# Binder replacements on the surface of a UspA domain

The target has a single tryptophan, and it lies on a helix inside the site studied here. Around it the surface is mixed: basic side chains, a histidine, a tyrosine, and an edge strand whose backbone is open to pairing. The target is a UspA domain-containing protein from the unclassified *Closterium peracerosum-strigosum-littorale* complex, and the sequence shown may be one domain of it. The binder is a minibinder of 88 residues.

Target sequence: MTTEVAGRNIVVAVDESDQSFYALQWAFDHIIRKEVDKAILVTVETPITSNAEAFAIPEEDELHVEDDRKQESKSVADRAEAICKDNKVTSVTKIYQGEARGAICQACEENEASMLVIGSHGHGPVKRSFLGSVSDYCSKYARCPVVVIRPKS

Starting binder sequence: SEERRERIIEAFARFAGSDPALRPQLRRYTPETIRLRLRILERDGEPMVRATLEIDDPDEPPPFMIKTRPLAEVPEEDLRELAELADR

Predicted complex (target, then binder):
Amino acid sequence: MTTEVAGRNIVVAVDESDQSFYALQWAFDHIIRKEVDKAILVTVETPITSNAEAFAIPEEDELHVEDDRKQESKSVADRAEAICKDNKVTSVTKIYQGEARGAICQACEENEASMLVIGSHGHGPVKRSFLGSVSDYCSKYARCPVVVIRPKS
Amino acid sequence: SEERRERIIEAFARFAGSDPALRPQLRRYTPETIRLRLRILERDGEPMVRATLEIDDPDEPPPFMIKTRPLAEVPEEDLRELAELADR
């Protein structure tokens, strides 16, 4: 008798780093079962009003900064979604607000994730990447397993 | 061996609360490339058990699967089996 395999909700954290997109592709090649699993693509948008720099920004410049951040988040989401389409995997893209560690763990809970896939830092400086701190934090606090993917050196 | 790989996969799946669907993906790797690590750590003053399932494959970077649970919530039998299967 063939056992029917239930689909899984697999959360993949993405940001602008190449490491995160390598991890996404690796997950499609090795973890995610096409036609069965659902990929939930999560990125986090840090509010400008959460730091002292926002206080010093004139109102007109503040609007431009917020627009740029929204465009970057949308660009990350669009790129991730395009990769899912190229791999013929059902996906949903969600942009969370706030501090990345808590937001990613929240996303895992809200979407009943069977696992969290996240890229790790590879080499050199990685600007604007939240992936290293998220993987460490979520390995302690997420209710699902965390799969950490490193790019080839 | 395949028997050891299956024990590692089953023990990790039971520990992580994962459904059996994790097993097919993990079986794609040779038995010699799958490693289990077990660590005790602390979260907010509470002892925790962290199990890490590693893939040591020369053709692919080593991925990790990590799950951490309060020590008090892990059945002693499960913890003993994990400890037996874990790398030194």

The tryptophan is W26. Near it are the target's Y22 and H30, then strand residues V146 to R150, and the chain end at P151 and K152. In the starting design, binder strand 3 (P63 to T68) runs along the target strand, pairing backbone to backbone at V146 and V148. Binder helix 2 lies near H30, and R43 on binder strand 1 reaches K140 and Y141.

Every structure and every binding outcome below is computed, not measured, and would need experiments to confirm it. Each round applies its replacements to the parent, the best-ranked design so far.

## P61A + P62D

Benchmarked against the parent, the P61A + P62D variant is predicted to rank far higher for binding, and it becomes the new parent. P61, in the loop before strand 3, rests against the target's R150, P151 and K152, while P62 makes only slight contact with V148 and R150. After the change, A61 sits against Y22. D62 pairs backbone to backbone with R150 and forms a salt bridge with K152. Nearby, binder D56 gains a salt bridge to K152, and the backbone of D57 a hydrogen bond to it. An acid facing a lysine is a likely contributor, though the two replacements are not separated.

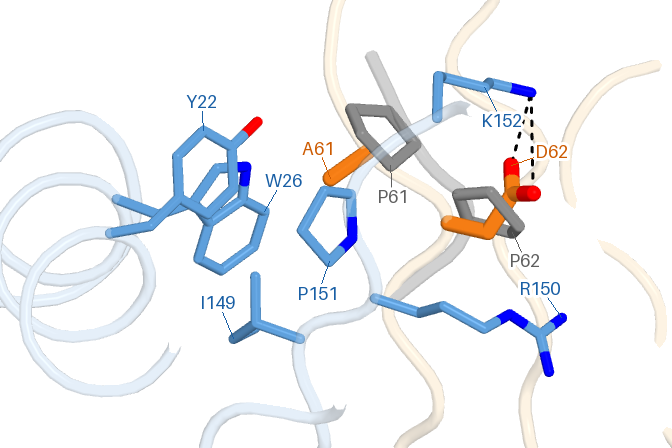
Close-up of P61A and P62D, with the old side chains gray, the new ones orange and target residues, including Y22, R150 and K152, blue. Only one of the repeated predictions is pictured each time, with dashes for its possible hydrogen bonds; the description keeps to bonds found in a majority of the models.

## Q25L + E60D

The binder bearing Q25L + E60D is predicted to engage the target more tightly than the parent does, and both replacements are carried forward. Q25, on helix 2, hydrogen-bonds to the backbone of H30 and also touches I31; L25 keeps only nonpolar contact with H30. In the loop, E60 bonds to H30 through its side chain and to Y22 and K152 through its backbone. D60 bonds to Y22 and H30 but gives up the pairing with K152. The new design has fewer listed contacts here, so they do not explain the gain.

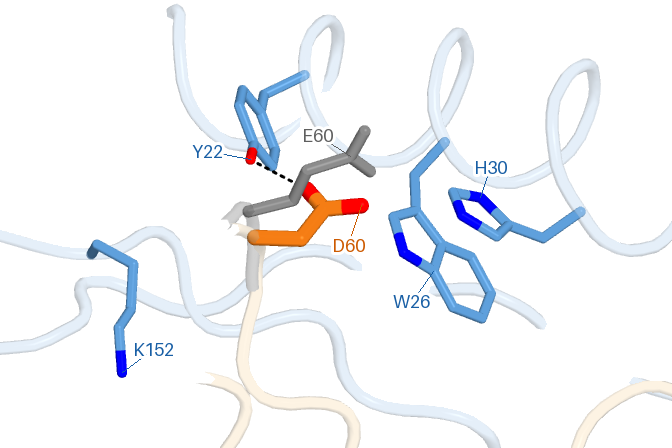
Close-up of E60D beside the target's Y22, W26, H30 and K152.

## D60A + I66R

What D60A + I66R produces, where the target is concerned, is far weaker predicted binding, so the parent stands. A60 loses the hydrogen bonds to Y22 and H30, keeping only light contact near Y22, R150 and K152. On strand 3, R66 retains what I66 had: contact with S139 and backbone pairing with V146. Binder D44 also loses its hydrogen bond to Y141. Alanine has no polar side chain to replace the aspartate's bonds, which may account for part of the drop; the share due to R66 is unknown.

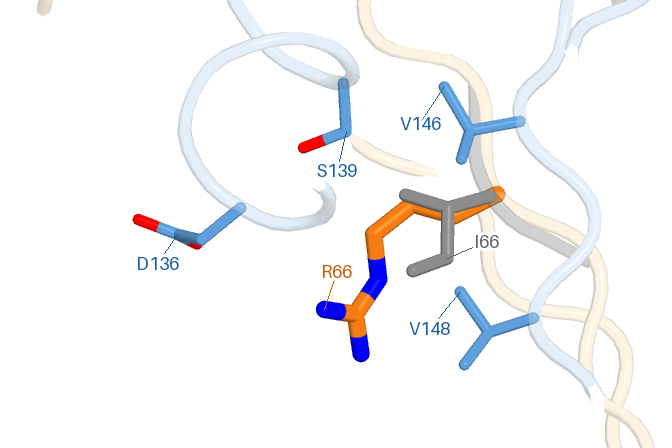
Close-up of I66R beside the target's D136, S139, V146 and V148.

## P58L + I66A

It is the P58L + I66A variant whose binding to the target is assessed here, and that binding is predicted to be far weaker than the parent's. The parent is kept. P58, a loop residue, lies lightly against K152; L58 adds a backbone hydrogen bond to it. A66 still pairs with V146 but no longer reaches S139. The contacts that D56 and D57 make with K152 disappear, although D60 gains backbone bonds to Y22 and K152. Alanine is probably too small to fill the space isoleucine occupies, but P58L changes at the same time.

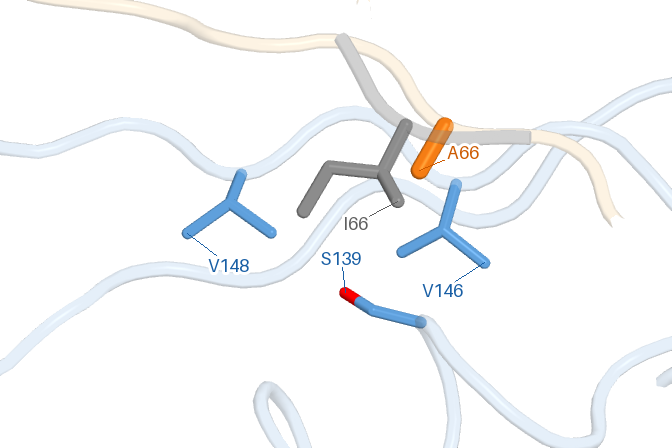
Close-up of I66A beside the target's S139, V146 and V148.

## D19W + I66Y

The predicted effect of D19W + I66Y on binding is strongly negative, and neither replacement is kept. D19, in a loop, holds a salt bridge with the target's R8; W19 leaves R8 and lies against P145 instead. Y66 keeps the V146 pairing and gains hydrogen bonds to S135 and to the backbone of D136. Binder R43 turns from the K140 backbone to a salt bridge with D136. Tryptophan carries no charge to offer R8, a plausible cost that the new contacts around Y66 do not make up.

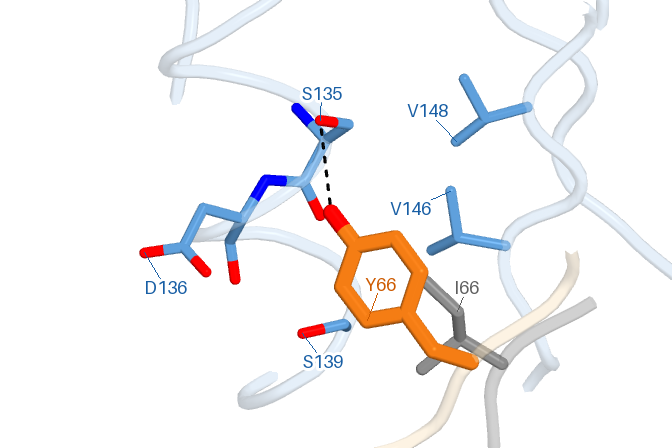
Close-up of I66Y beside the target's S135, D136, S139, V146 and V148.

## A16Y + D19W + A61Q

Benchmarked against the parent, the A16Y + D19W + A61Q variant is predicted to rank far lower for binding, so the parent remains. In the parent, A16 on helix 1 lies close to P145, D19 bridges to R8, and A61 rests against Y22. With all three replaced, the modelling settles on no reliable placement of the binder, leaving no new contacts to compare. The loss of the charge at position 19 may again matter, but the bulkier side chains at 16 and 61 cannot be ruled out.

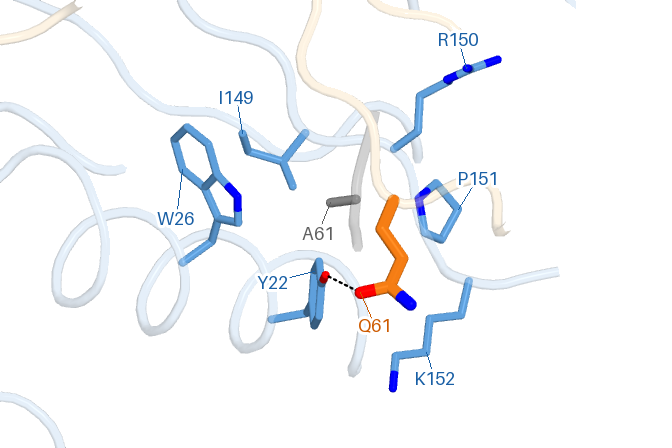
Close-up of A61Q, with the target's Y22, W26, I149, R150, P151 and K152 drawn.

## R28N + R50K

The binder bearing R28N + R50K is predicted to engage the target about as tightly as the parent does, and the parent is retained. R28, on helix 2, has only light contact with D29 and H30, which N28 does not hold. R50, on strand 2, skims S139, and K50 does the same. Since little contact existed at either position, little was probably at stake.

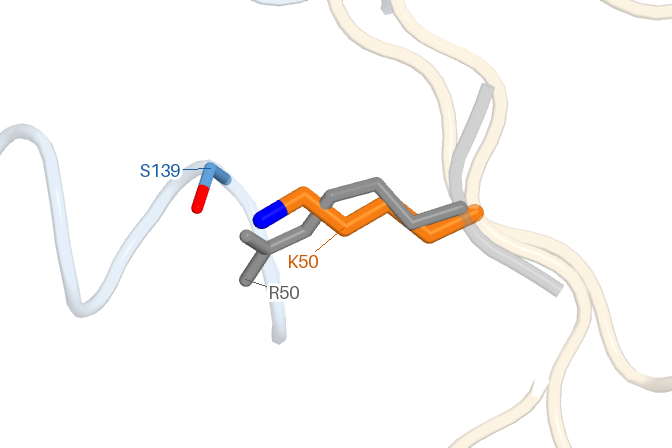
Close-up of R50K beside the target's S139.

## R43I + D62I

What R43I + D62I produces, where the target is concerned, is weaker predicted binding, and the parent holds. R43 hydrogen-bonds through its side chain to the backbone of K140 and lies against Y141; I43 has only nonpolar contact with K140. I62 keeps the backbone pairing with R150, but the salt bridges from D62 to R150 and K152 are gone. Isoleucine cannot answer those positive charges, which likely contributes to the loss.

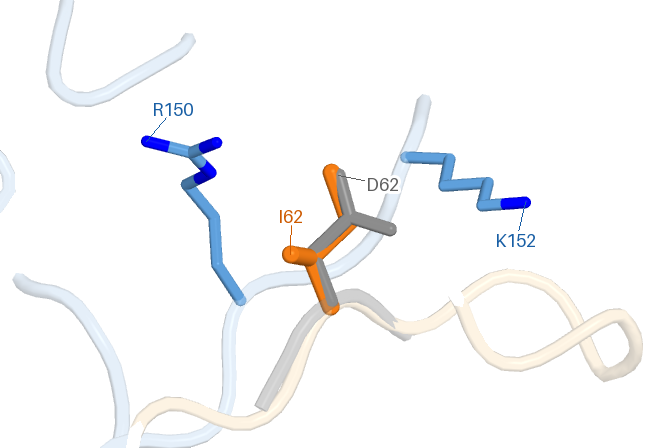
Close-up of D62I beside the target's R150 and K152.

## R43A + D62Y

It is the R43A + D62Y variant whose binding to the target is assessed here, and that binding is predicted to be roughly on par with the parent's. The parent is not replaced. A43 makes only faint contact with K140. Y62 still pairs with R150 and spreads over G124, P125 and K152, while the K152 contacts of D56 and D57 are lost. The broad aromatic ring may compensate for the missing charge at 62, something the smaller isoleucine did not manage.

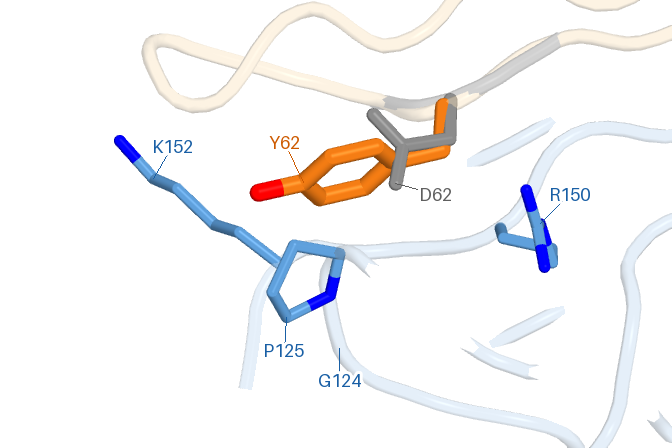
Close-up of D62Y beside the target's G124, P125, R150 and K152.

## R50Q + F64E

The predicted effect of R50Q + F64E on binding is positive, and the pair enters the parent. Q50 has the same slight contact with S139 as R50, plus a little with K140. On strand 3, F64 pairs with the backbone of V148 and covers R150; E64 keeps the pairing but loses that cover. Binder T68 gains contact with K140. An acid in a region rich in target arginine and lysine is a reasonable explanation, though R50Q also removes a positive charge from the binder.

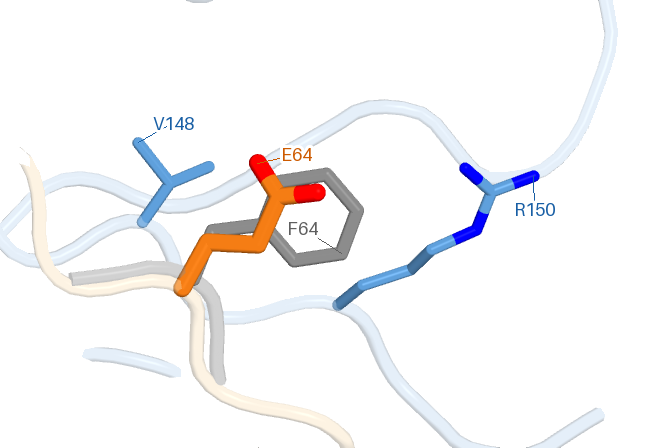
Close-up of F64E beside the target's V148 and R150.

## P58Y + A61K

Benchmarked against the parent, the P58Y + A61K variant is predicted to rank lower for binding, and it is set aside. Y58 has no more than the light contact with K152 that P58 had. K61 keeps A61's contact with Y22 and adds W26. More contact thus accompanies a worse ranking; one possible reason is that K61 brings a positive charge into the neighborhood of the target's R150 and K152.

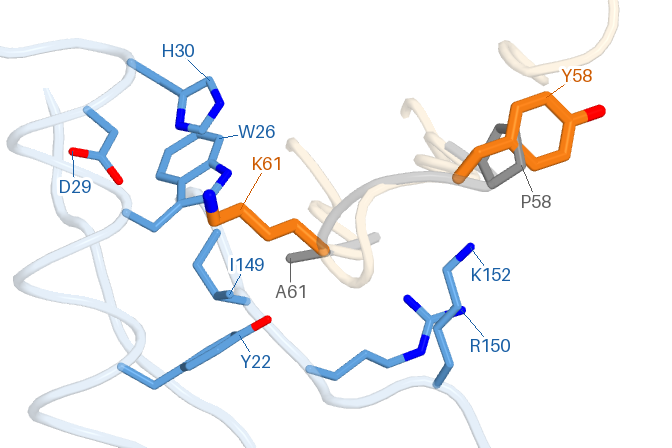
Close-up of P58Y and A61K, with target residues including Y22, W26, R150 and K152.

## D44I + D56E + K67E

The binder bearing D44I + D56E + K67E is predicted to engage the target less tightly than the parent does, so the parent carries on. I44 still touches Y141 but loses the hydrogen bond to it. E56 has the same charge as D56 yet no longer holds the salt bridge to K152. On strand 3, K67 lies against C144 and P145, and E67 keeps only P145. Several contacts weaken together, which probably matters, but the loss cannot be assigned to one position.

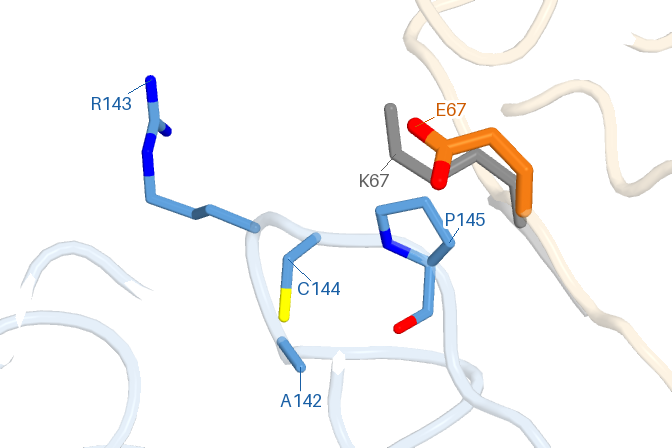
Close-up of K67E beside the target's A142, R143, C144 and P145.

## A61V + I66M

What A61V + I66M produces, where the target is concerned, is far weaker predicted binding, and the parent stays. V61 extends the contact with Y22 to W26, I149 and R150. M66 keeps S139 and the V146 pairing, and adds V148. Only D44's hydrogen bond to Y141 is lost. On contacts alone this design looks richer, so they do not explain the result.

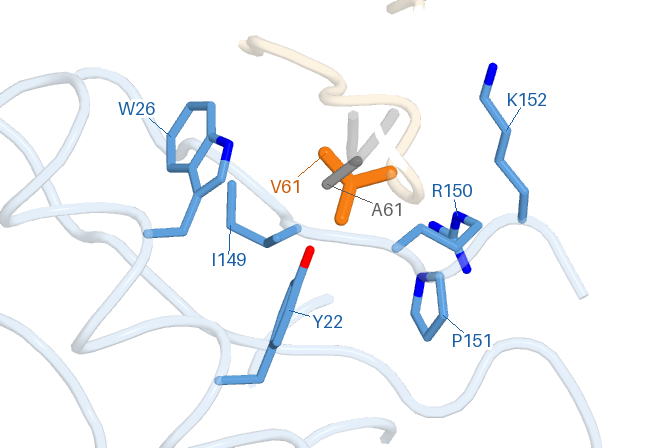
Close-up of A61V beside target residues including Y22, W26, I149 and R150.

## Q50N + D56N

It is the Q50N + D56N variant whose binding to the target is assessed here, and that binding is predicted to be about equal to the parent's. The parent is unchanged. N50 skims S139 much as Q50 does. N56 stays near K152 but, being uncharged, loses the salt bridge. D62 still offers K152 an acid, which may be why the loss costs so little.

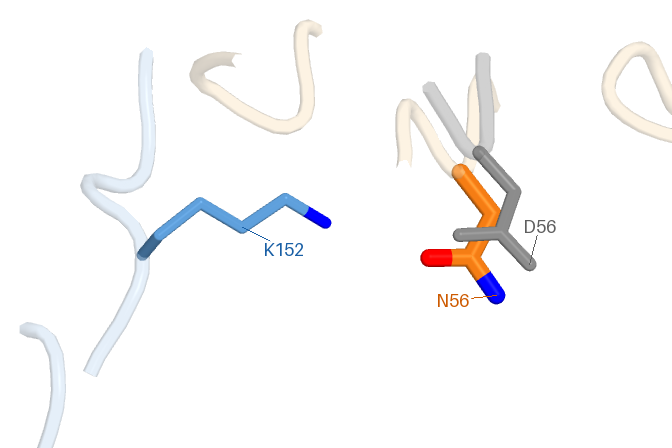
Close-up of D56N beside the target's K152.

## R43S + D60E + D62E

The predicted effect of R43S + D60E + D62E on binding is negative, and none of the three is kept. S43 loses the hydrogen bond to the K140 backbone and most contact with Y141. E60 loses the hydrogen bond to H30. E62, by contrast, keeps the pairing with R150 and the salt bridge with K152. The cost therefore seems more likely to come from positions 43 and 60 than from 62.

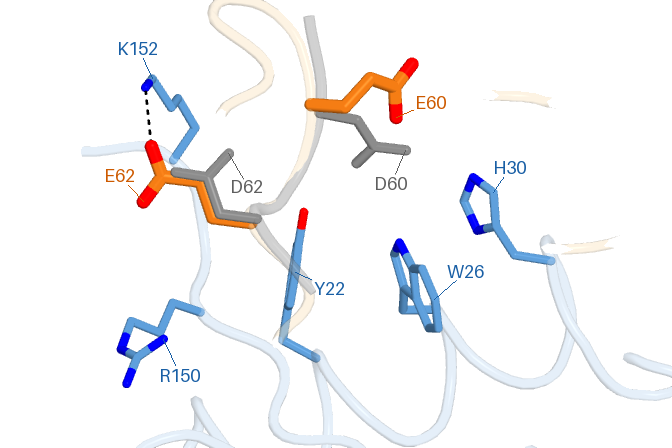
Close-up of D60E and D62E beside the target's Y22, W26, H30, R150 and K152.

## P20I + R43L

Benchmarked against the parent, the P20I + R43L variant is predicted to rank about equally for binding, so the parent persists. P20, on helix 2, has slight contact with R33 that I20 lacks. L43 loses the hydrogen bond to the K140 backbone but still covers K140 and Y141. That retained nonpolar contact may offset the missing bond.

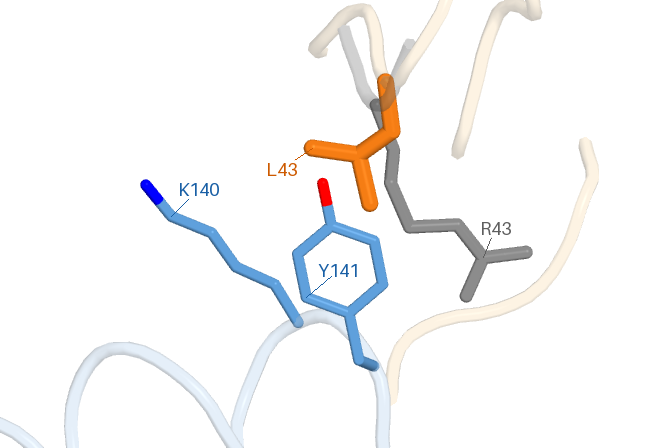
Close-up of R43L beside the target's K140 and Y141.

## A13L + P24D + T30S

The binder bearing A13L + P24D + T30S is predicted to engage the target more tightly than the parent does, and all three replacements are adopted. A13 is on helix 1, P24 on helix 2 and T30 in a loop; none has steady contact with the target before or after. The interface therefore does not explain the gain. Proline tends to disrupt helices, so P24D may steady the binder itself, but the three are not separated.

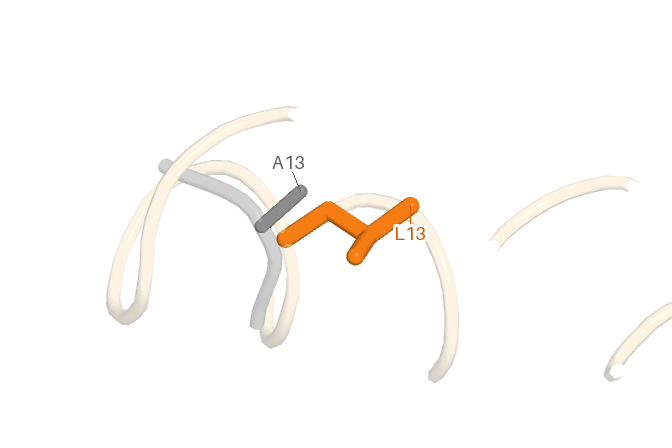
Close-up of A13L, with no target residue near enough to be drawn.

## I66Q + K67T

What I66Q + K67T produces, where the target is concerned, is far weaker predicted binding, and the parent is kept. Q66 retains the V146 pairing and the contact with S139, and adds a hydrogen bond to S139. T67 loses C144 and keeps only a trace of contact with P145. The shorter threonine gives up reach that lysine had, a likely part of the loss, while the added bond at 66 does not rescue it.

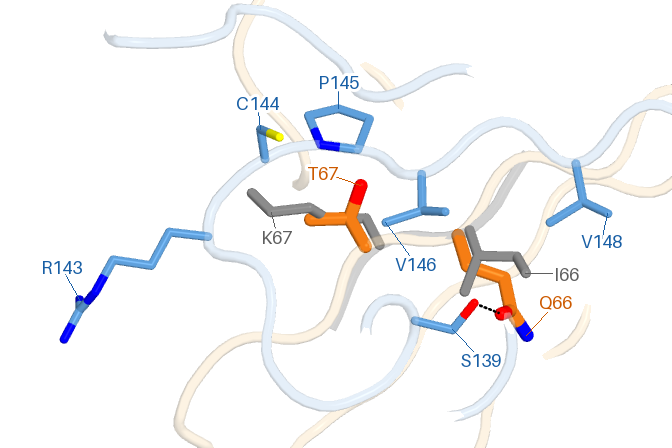
Close-up of I66Q and K67T beside target residues including S139, C144, P145 and V146.

## The final design

The best design overall is the parent left standing after A13L + P24D + T30S. It also carries P61A, P62D, Q25L, E60D, R50Q and F64E, and is predicted to bind far better than the starting design.

Final binder sequence: SEERRERIIEAFLRFAGSDPALRDLLRRYSPETIRLRLRILERDGEPMVQATLEIDDPDDADPEMIKTRPLAEVPEEDLRELAELADR

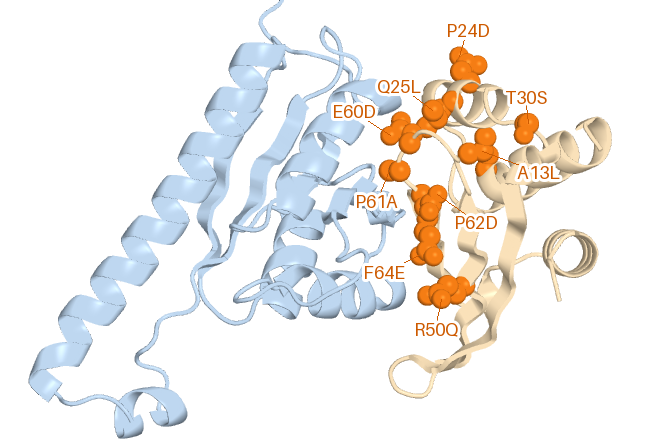
The whole final complex, with the target pale blue, the binder pale orange and the side chains that differ from the start as orange spheres.

## What this target wants from a binder

The predictions favor a binder strand laid along target residues V146 to R150, paired through the backbone at positions 62, 64 and 66. Backbone pairing is not enough, however: all five replacements of I66 (R, A, Y, M and Q) kept it and still ranked far worse, each alongside another change. Isoleucine is the safest choice there.

Around the basic target residues, acids are favored. D62 faces K152, and in the final model E64 forms a salt bridge with R150. Glutamate at 62 keeps the contacts, tyrosine seems tolerable, and isoleucine came with a loss. D19 suits R8, and both designs with tryptophan there fell far behind. D60 serves Y22 and H30; alanine and glutamate both lost hydrogen bonds in lower-ranked designs.

Position 61 favors a small side chain against Y22. Glutamine, lysine and valine all appeared in worse designs, even where they reached more of the target. K67 is best left as lysine, since glutamate and threonine both came with losses.

Other positions look more forgiving. R43 can become leucine or alanine without a clear penalty in the combinations tried, and D56 can become asparagine. The things to avoid are uncharged replacements for D19, added positive charge at 61, and the assumption that more contacts mean better binding. Because nearly every round changed several residues together, these remain leanings rather than rules.